The target was a NERD domain-containing protein from Streptomyces calidiresistens, possibly a single domain of the full protein. Its binding site spanned helix, strand and loop, with a few nonpolar side chains set among many arginines.

Target sequence: MGTALDRLEPAGRRTLHSLPLPARAVLAHLTIGPGGVFAVHTVHAGGAPVVIGAPAGAEPAGDLIRVGSRTEPHPRLARRAAVRAARVLGRAAGEPVEVRPVLAVVAGRIRMVRRPADLPVLDMTDGTPPAVLDRGTPVLKPDRVEYLHALARDRRNWREE

The starting design was an 81-residue minibinder: SFSFDFKNMSPDELLVSAMRLIDELIDKYKDPESQEKFDDLEDKLLQFFKGDNIEVDEDGKVIPSDELLSLLQEIESYQNQ

Predicted complex (target, then binder):
């Protein structure tokens, strides 16, 4: 996953890896580019089936997925990581910073029962480039990308102290 | 407004109920200190449900450990503040 995101640097996207979050959590990747700021939560499925959209009526918020035989809260974790990253960057910038969640599945066989409206899901099983994050009208100018990247790369901004 | 009735809840049902309560707290208390507090509580909660910390009876209903009970009680305590 990290190598695929790093390949976007010539296109003006900057990626940071393994950023610390409170309570010993770790954000796998934060990527900043013309399409916005994304917090990328990875699911290493180990070849297992990954069912997204859970059986009908099982949970109303779409906070759970199935990974093999287990129900796991990866969509919830992804959304929380984006909120935490937005707080870190917002405090460092002194103004609100929007961070959007992404669920990246690595080595999984995805079955999309219901597509989440507010949570992009990437199939990274074969290292497919995540250039889709920058499709459409740019929302960040190059100077803004570099500014947010400079704030995010300062690991002191991610410490609880 | 939530009361955790363990005798009638599976681990998935308990997790969903606890996440809903945390969502209510996050919506109710907008200051940064409260937001961080509820985020930390949720992270602890989610780690319980990803580890081997949830025991169930023969009907699949939660038998709560003291640690899980303390966490859930802490989450509920903020509902009344």
């Amino acid at each position: 996953m990290g190598t695929a995101l790093d390949r976007l640097e010539p296109a003006g996207r900057r990626t940071l890896h393994s950023l610390p979050l409170p309570a010993r959590a770790v954000l796998a990747h934060l990527t900043i580019g013309p399409g916005g700021v994304f917090a990328v939560h990875t699911v290493h499925a180990g070849g297992a089936p990954v069912v997204i959209g859970a059986p009908a009526g099982a949970e109303p918020a779409g906070d759970l997925i199935r990974v093999g035989s287990r129900t796991e809260p990866h969509p919830r974790l992804a959304r929380r990581a984006a909120v935490r990253a937005a707080r870190v960057l917002g405090r460092a910038a002194g103004e609100p910073v929007e961070v959007r969640p992404v669920l990246a599945v690595v080595a999984g066989r995805i079955r999309m029962v219901r597509r989440p409206a507010d949570l992009p899901v990437l199939d990274m099983t074969d290292g497919t480039p995540p250039a889709v994050l920058d499709r459409g009208t740019p929302v960040l100018k190059p100077d803004r990308v570099e500014y947010l990247h400079a704030l995010a790369r300062d690991r002191r901004n991610w410490r609880e102290e | 407004s939530f009361s955790f009735d363990f005798k009638n809840m599976s681990p998935d049902e308990l997790l969903v109920s606890a996440m809903r309560l945390i969502d209510e707290l996050i919506d109710k208390y907008k200051d940064p200190e409260s937001q961080e507090k509820f985020d930390d509580l949720e992270d602890k909660l989610l780690q319980f449900f990803k580890g081997d910390n949830i025991e169930v009876d023969e009907d699949g209903k939660v038998i709560p450990s003291d640690e899980l009970l303390s966490l859930l009680q802490e989450i509920e305590s903020y509902q009344n503040q």

The binder's first helix lay against target Leu64, Thr71 and Arg76, while its second faced Pro73, Leu77 and the positive stretch of Arg76, Arg80 and Arg84. All complexes here were modeled, so their contacts and outcomes are predictions, not measurements. Each trial was compared with the reference, the best design up to that point.

Trial 1 made F38H/L46K. Binder Phe38 had no lasting contact with the target, whereas Leu46 packed against target Pro73, Arg76 and Leu77. The variant ranked far worse, and the model could not place it with confidence. A lysine would bring positive charge into a nonpolar contact beside an arginine, a plausible cause, though the paired substitutions left the blame uncertain.

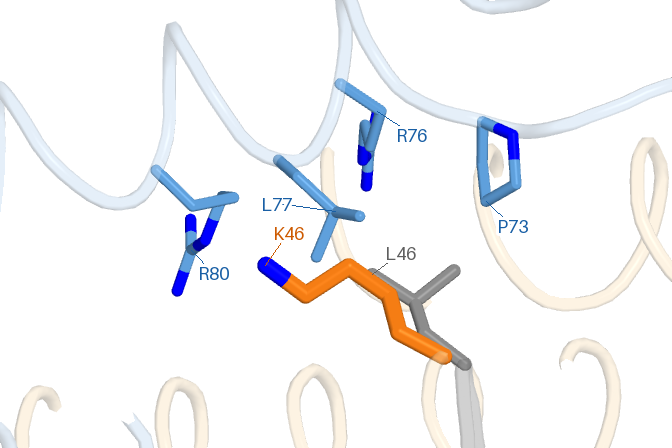
L46K laid onto the earlier pose, with the old side chain gray, the new one orange, and target Pro73, Arg76, Leu77 and Arg80 blue. Throughout, dashed lines are the polar contacts of just the one model drawn; the text follows the consensus of the predictions, so the two can differ.

Trial 2 tested F38H alone, replacing the phenylalanine that made no steady target contact. The ranking hardly moved, and the reference stayed. Histidine did not engage the target either, which pointed to L46K as the likely problem in trial 1.

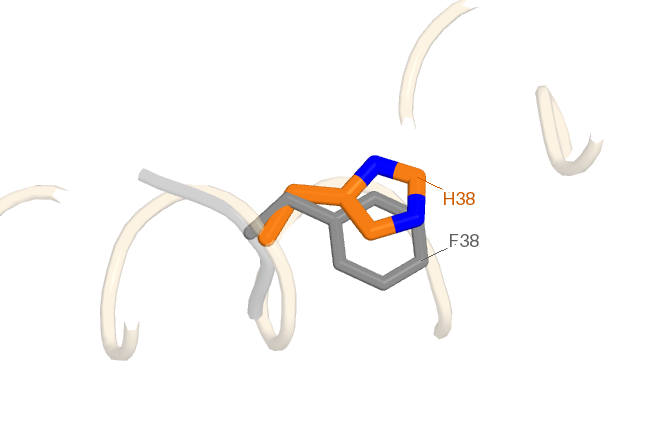
F38H, with no target residue near enough to draw.

Trial 3 combined V16I/I26V in the first helix, where Val16 grazed target Leu64 and Ile26 grazed Arg80. Predicted affinity rose, and the pair entered the reference. Ile16 now packed on Leu64, while Val26 made no steady contact. Binder Asp12 and Asp43 also gained salt bridges to target Arg66 and Arg80, respectively. Isoleucine's extra carbon may have helped, but neither substitution could be credited alone.

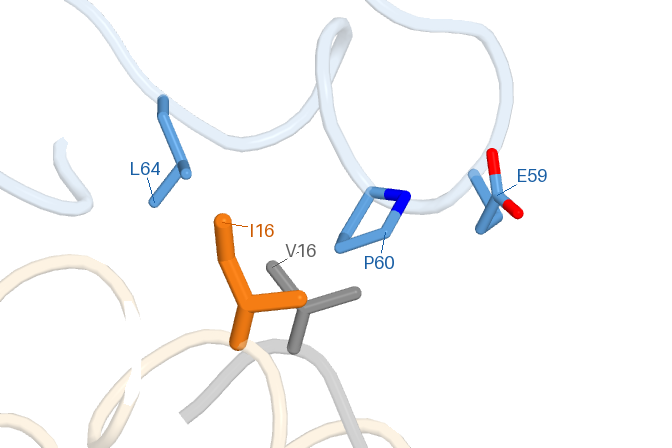
V16I beside target Glu59, Pro60 and Leu64.

Trial 4 introduced E42D, shortening an acid that packed against and formed salt bridges with target Arg76 and Arg80. This ranked higher and was carried forward. Asp42 kept the salt bridges and the packing on Arg76. The contacts did not clearly explain the gain, although a shorter side chain may give up less flexibility when it pairs with the arginines.

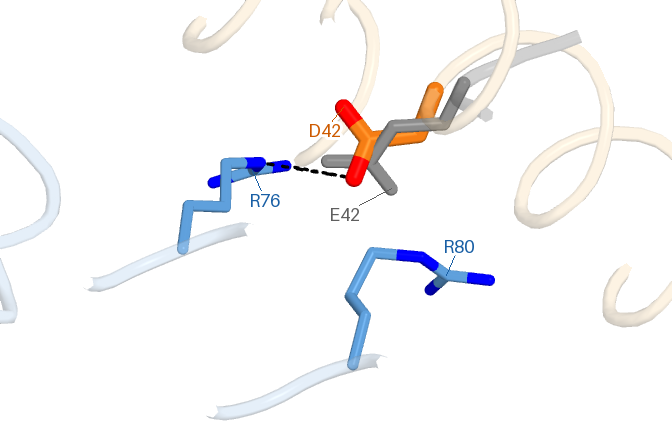
E42D with target Arg76 and Arg80.

Trial 5 tried M19F, where the methionine rested on target Asp63, Leu64 and Arg76. The substitution was predicted to destabilize the complex and was dropped. Phe19 touched Asp63 and Arg76, but both it and binder Leu15 lost contact with Leu64. In this setting, the rigid ring seemed to fit less well than flexible methionine.

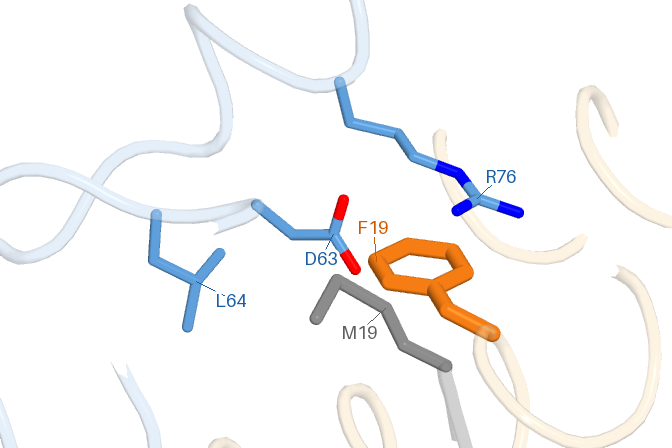
M19F among target Asp63, Leu64 and Arg76.

Trial 6 paired L15I/F49L. Binder Leu15 packed on target Leu64 and Pro73, and Phe49 also lay on Pro73. Predicted affinity fell sharply, leaving the reference unchanged. The binder shifted on the target, and Ile15 had no steady contact, though Leu49 still reached Pro73. Isoleucine branches closer to the backbone and may have lacked leucine's reach, but its effect was not isolated.

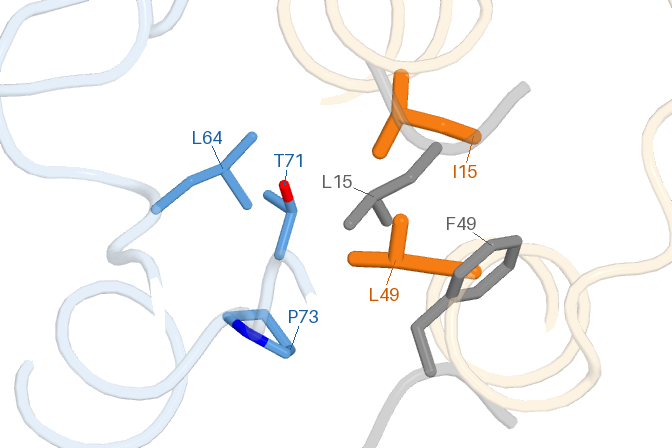
F49L and L15I near target Leu64, Thr71 and Pro73.

Trial 7 made F49I/K50M in the second helix, where Phe49 touched target Pro73 and Lys50 touched Leu77. The pair was predicted to stabilize the complex and became part of the reference. Ile49 kept Pro73 and made a backbone hydrogen bond to Arg70, while Met50 spread across Glu72, Pro73, His74 and Leu77. Binder Asn53 gained a hydrogen bond to Arg70 too. Broader packing and the removal of a positive charge near an arginine-rich surface could both have contributed.

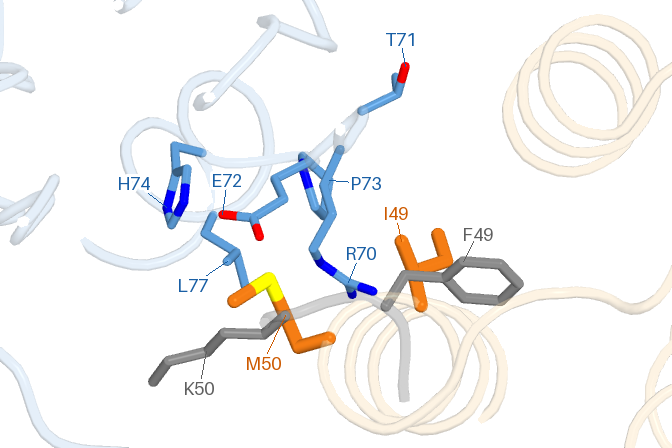
K50M and F49I along target Arg70, Thr71, Glu72, Pro73, His74 and Leu77.

Trial 8 put I16S at a position packing on target Ala58 and Leu64. Predicted affinity was essentially unchanged, and Ile16 was retained. Serine only brushed Gly57, Ala58 and Leu64, while binder Met19 and Leu46 picked up contacts with target Asp63 and Arg80, respectively. Bulk at position 16 therefore seemed dispensable here, a reason for caution about crediting V16I in trial 3.

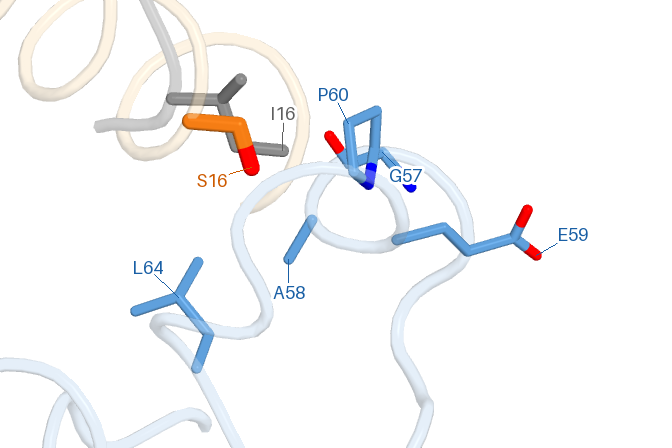
I16S near target Gly57, Ala58, Glu59, Pro60 and Leu64.

Trial 9 joined I16M/D43E. Ile16 lay against target Ala58 and Leu64, while Asp43 touched Ala23 and formed salt bridges with Arg80 and Arg84. The design ranked much lower and was set aside. Met16 kept only Leu64, and Glu43 touched Ala25 but lost its salt bridges. Since position 16 had tolerated serine, the longer acid was the likelier cause, though methionine could not be cleared.

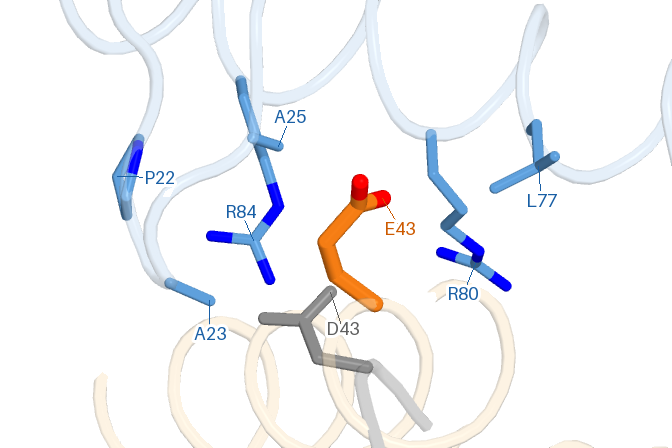
D43E with target Pro22, Ala23, Ala25, Leu77, Arg80 and Arg84.

Trial 10 applied I49F, restoring the original residue where isoleucine packed on target Pro73 and bonded to Arg70 through its backbone. Predicted affinity fell, so Ile49 stayed. Phenylalanine merely skimmed Arg70, and binder Asn53 lost its hydrogen bond there, although Met50 and Asp52 found new contacts with that arginine. With Met50 present, the smaller isoleucine apparently fitted better against Pro73.

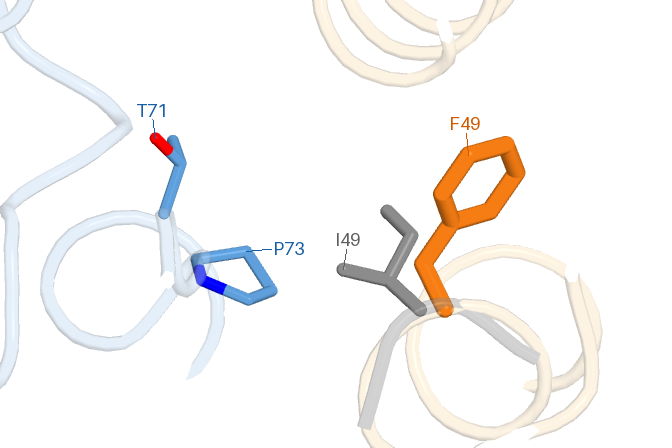
I49F beside target Thr71 and Pro73.

Trial 11 tested I22T, at a binder residue that only just reached target Arg76. The change was predicted to destabilize the complex greatly and was not kept. Thr22 touched Arg76 just as lightly, so its own contacts explained little. Binder Asp12 and Ile16 lost their packing on target Pro55 and Ala58, respectively, suggesting that Ile22 might support the arrangement of the binder's helices.

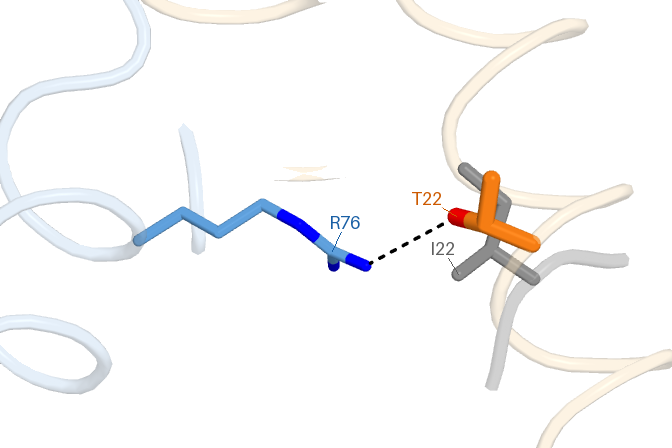
I22T near target Arg76.

Trial 12 made D12T, replacing an aspartate that packed on target Pro55 and Thr71 and hydrogen-bonded to the latter. A steep fall in predicted affinity followed, and Asp12 remained. Threonine scarcely touched Thr71, and binder Ile16 lost contact with target Ala58. The carboxylate probably anchored this end of the first helix in a way that a neutral hydroxyl could not.

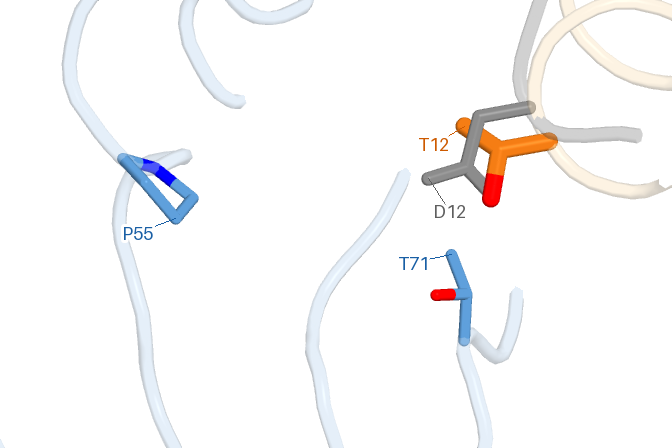
D12T with target Pro55 and Thr71.

Trial 13 introduced D43S, at the aspartate that touched target Ala23 and paired with Arg80 and Arg84. This variant ranked worse and was discarded. Serine made only glancing contact with Pro22 and Ala23 and could form no salt bridges. Together with trial 9, this suggested that position 43 needed both a negative charge and aspartate's length.

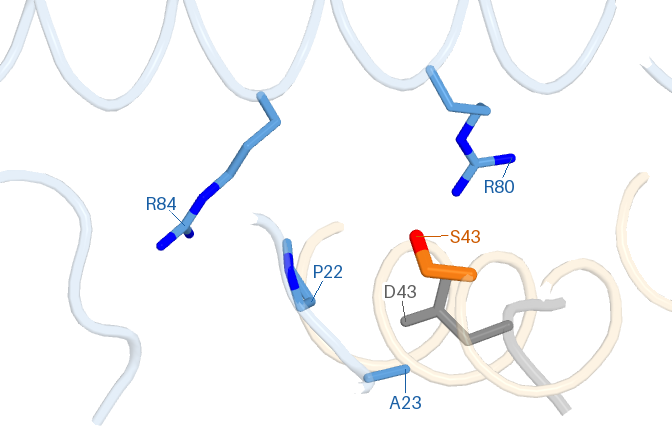
D43S among target Pro22, Ala23, Arg80 and Arg84.

Trial 14 returned to M19F, now in a reference carrying F49I/K50M, with Met19 packed on target Leu64 and Arg76. Predicted affinity rose, and Phe19 was adopted. The ring lay against Asp63, Arg76 and Pro73, the last of which it had missed in trial 5. The changes at positions 49 and 50 may have opened room around that proline, so the worth of the ring depended on its neighbors.

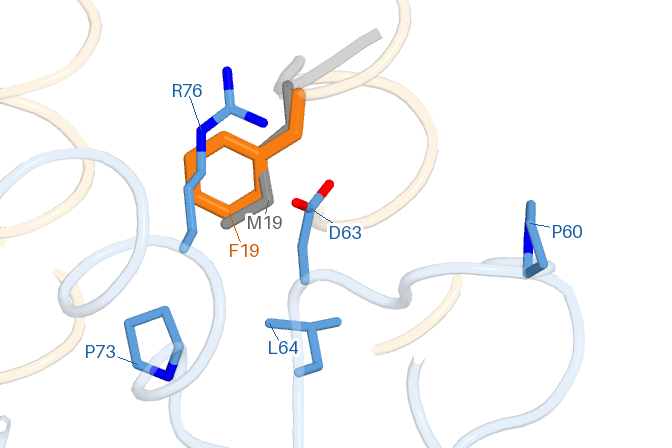
M19F with target Pro60, Asp63, Leu64, Pro73 and Arg76.

Trial 15 placed L46P at the leucine resting on target Pro73, Arg76 and Leu77. It ranked far lower, and the reference held. Pro46 kept Pro73 and Leu77 but lost Arg76. Proline is smaller and cannot donate a backbone hydrogen bond, so it probably both thinned the packing and strained the second helix.

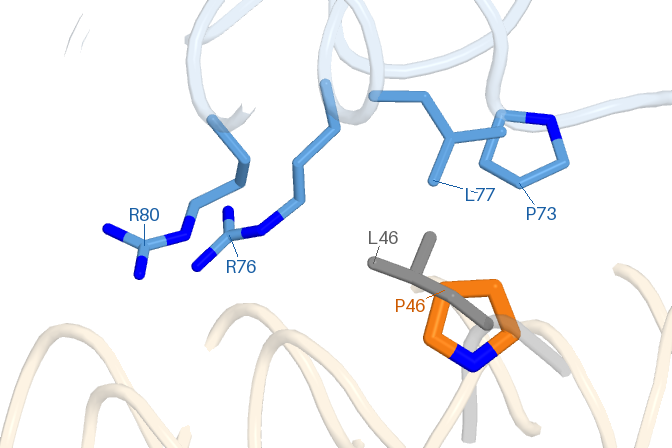
L46P facing target Pro73, Arg76, Leu77 and Arg80.

Trial 16 made D42R, where the aspartate formed salt bridges with target Arg76 and Arg80 and packed on the latter. Predicted affinity dropped heavily, and the substitution was rejected. No reliable binding arrangement emerged. Both acids tried here had paired with those arginines, so another arginine most likely turned attraction into repulsion.

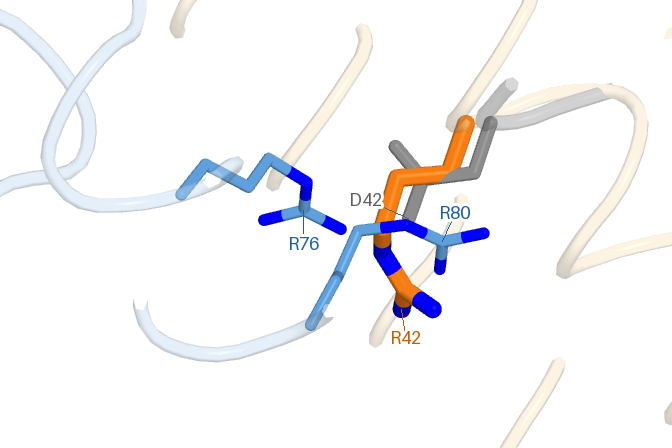
D42R laid onto the earlier pose, beside target Arg76 and Arg80.

The best design overall came from trial 14 and carried V16I/M19F/I26V/E42D/F49I/K50M. It ranked far better than the start, and its interface was predicted with confidence.

Final sequence: SFSFDFKNMSPDELLISAFRLIDELVDKYKDPESQEKFDDLDDKLLQFIMGDNIEVDEDGKVIPSDELLSLLQEIESYQNQ

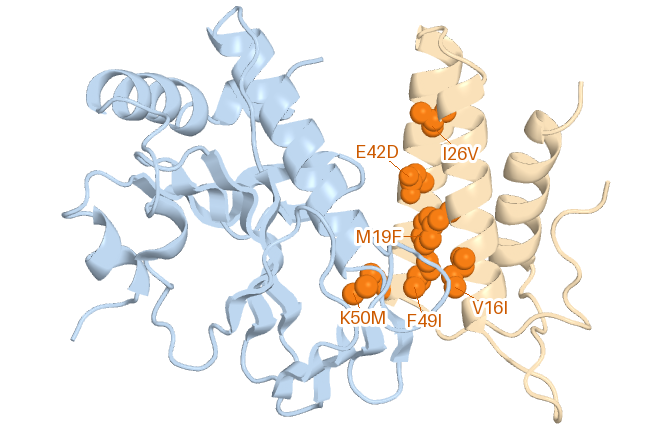
The final complex, with the target pale blue, the binder pale orange and side chains that differ from the start as orange spheres.

For this target, the predictions favored a nonpolar center flanked by acids. Binder Leu46, Ile49, Met50 and Phe19 surrounded target Pro73, with Leu46 and Met50 also covering Leu77, and Leu15 resting on Leu64. Phenylalanine at 19 was favored only once Ile49 and Met50 were present. Binder Asp23, Asp39, Asp42 and Asp43 met the positive stretch of target Arg76, Arg80 and Arg84, with aspartate preferred to glutamate at 42 and probably at 43. Binder Asp12 held target Thr71 and Arg66, and Ile22 mattered despite its slight contact, whereas position 16 tolerated serine and position 38 histidine. The models argued against positive charge at 42 and probably 46, proline at 46, threonine at 12 or 22, removing the acid at 43, and phenylalanine at 49 alongside Met50.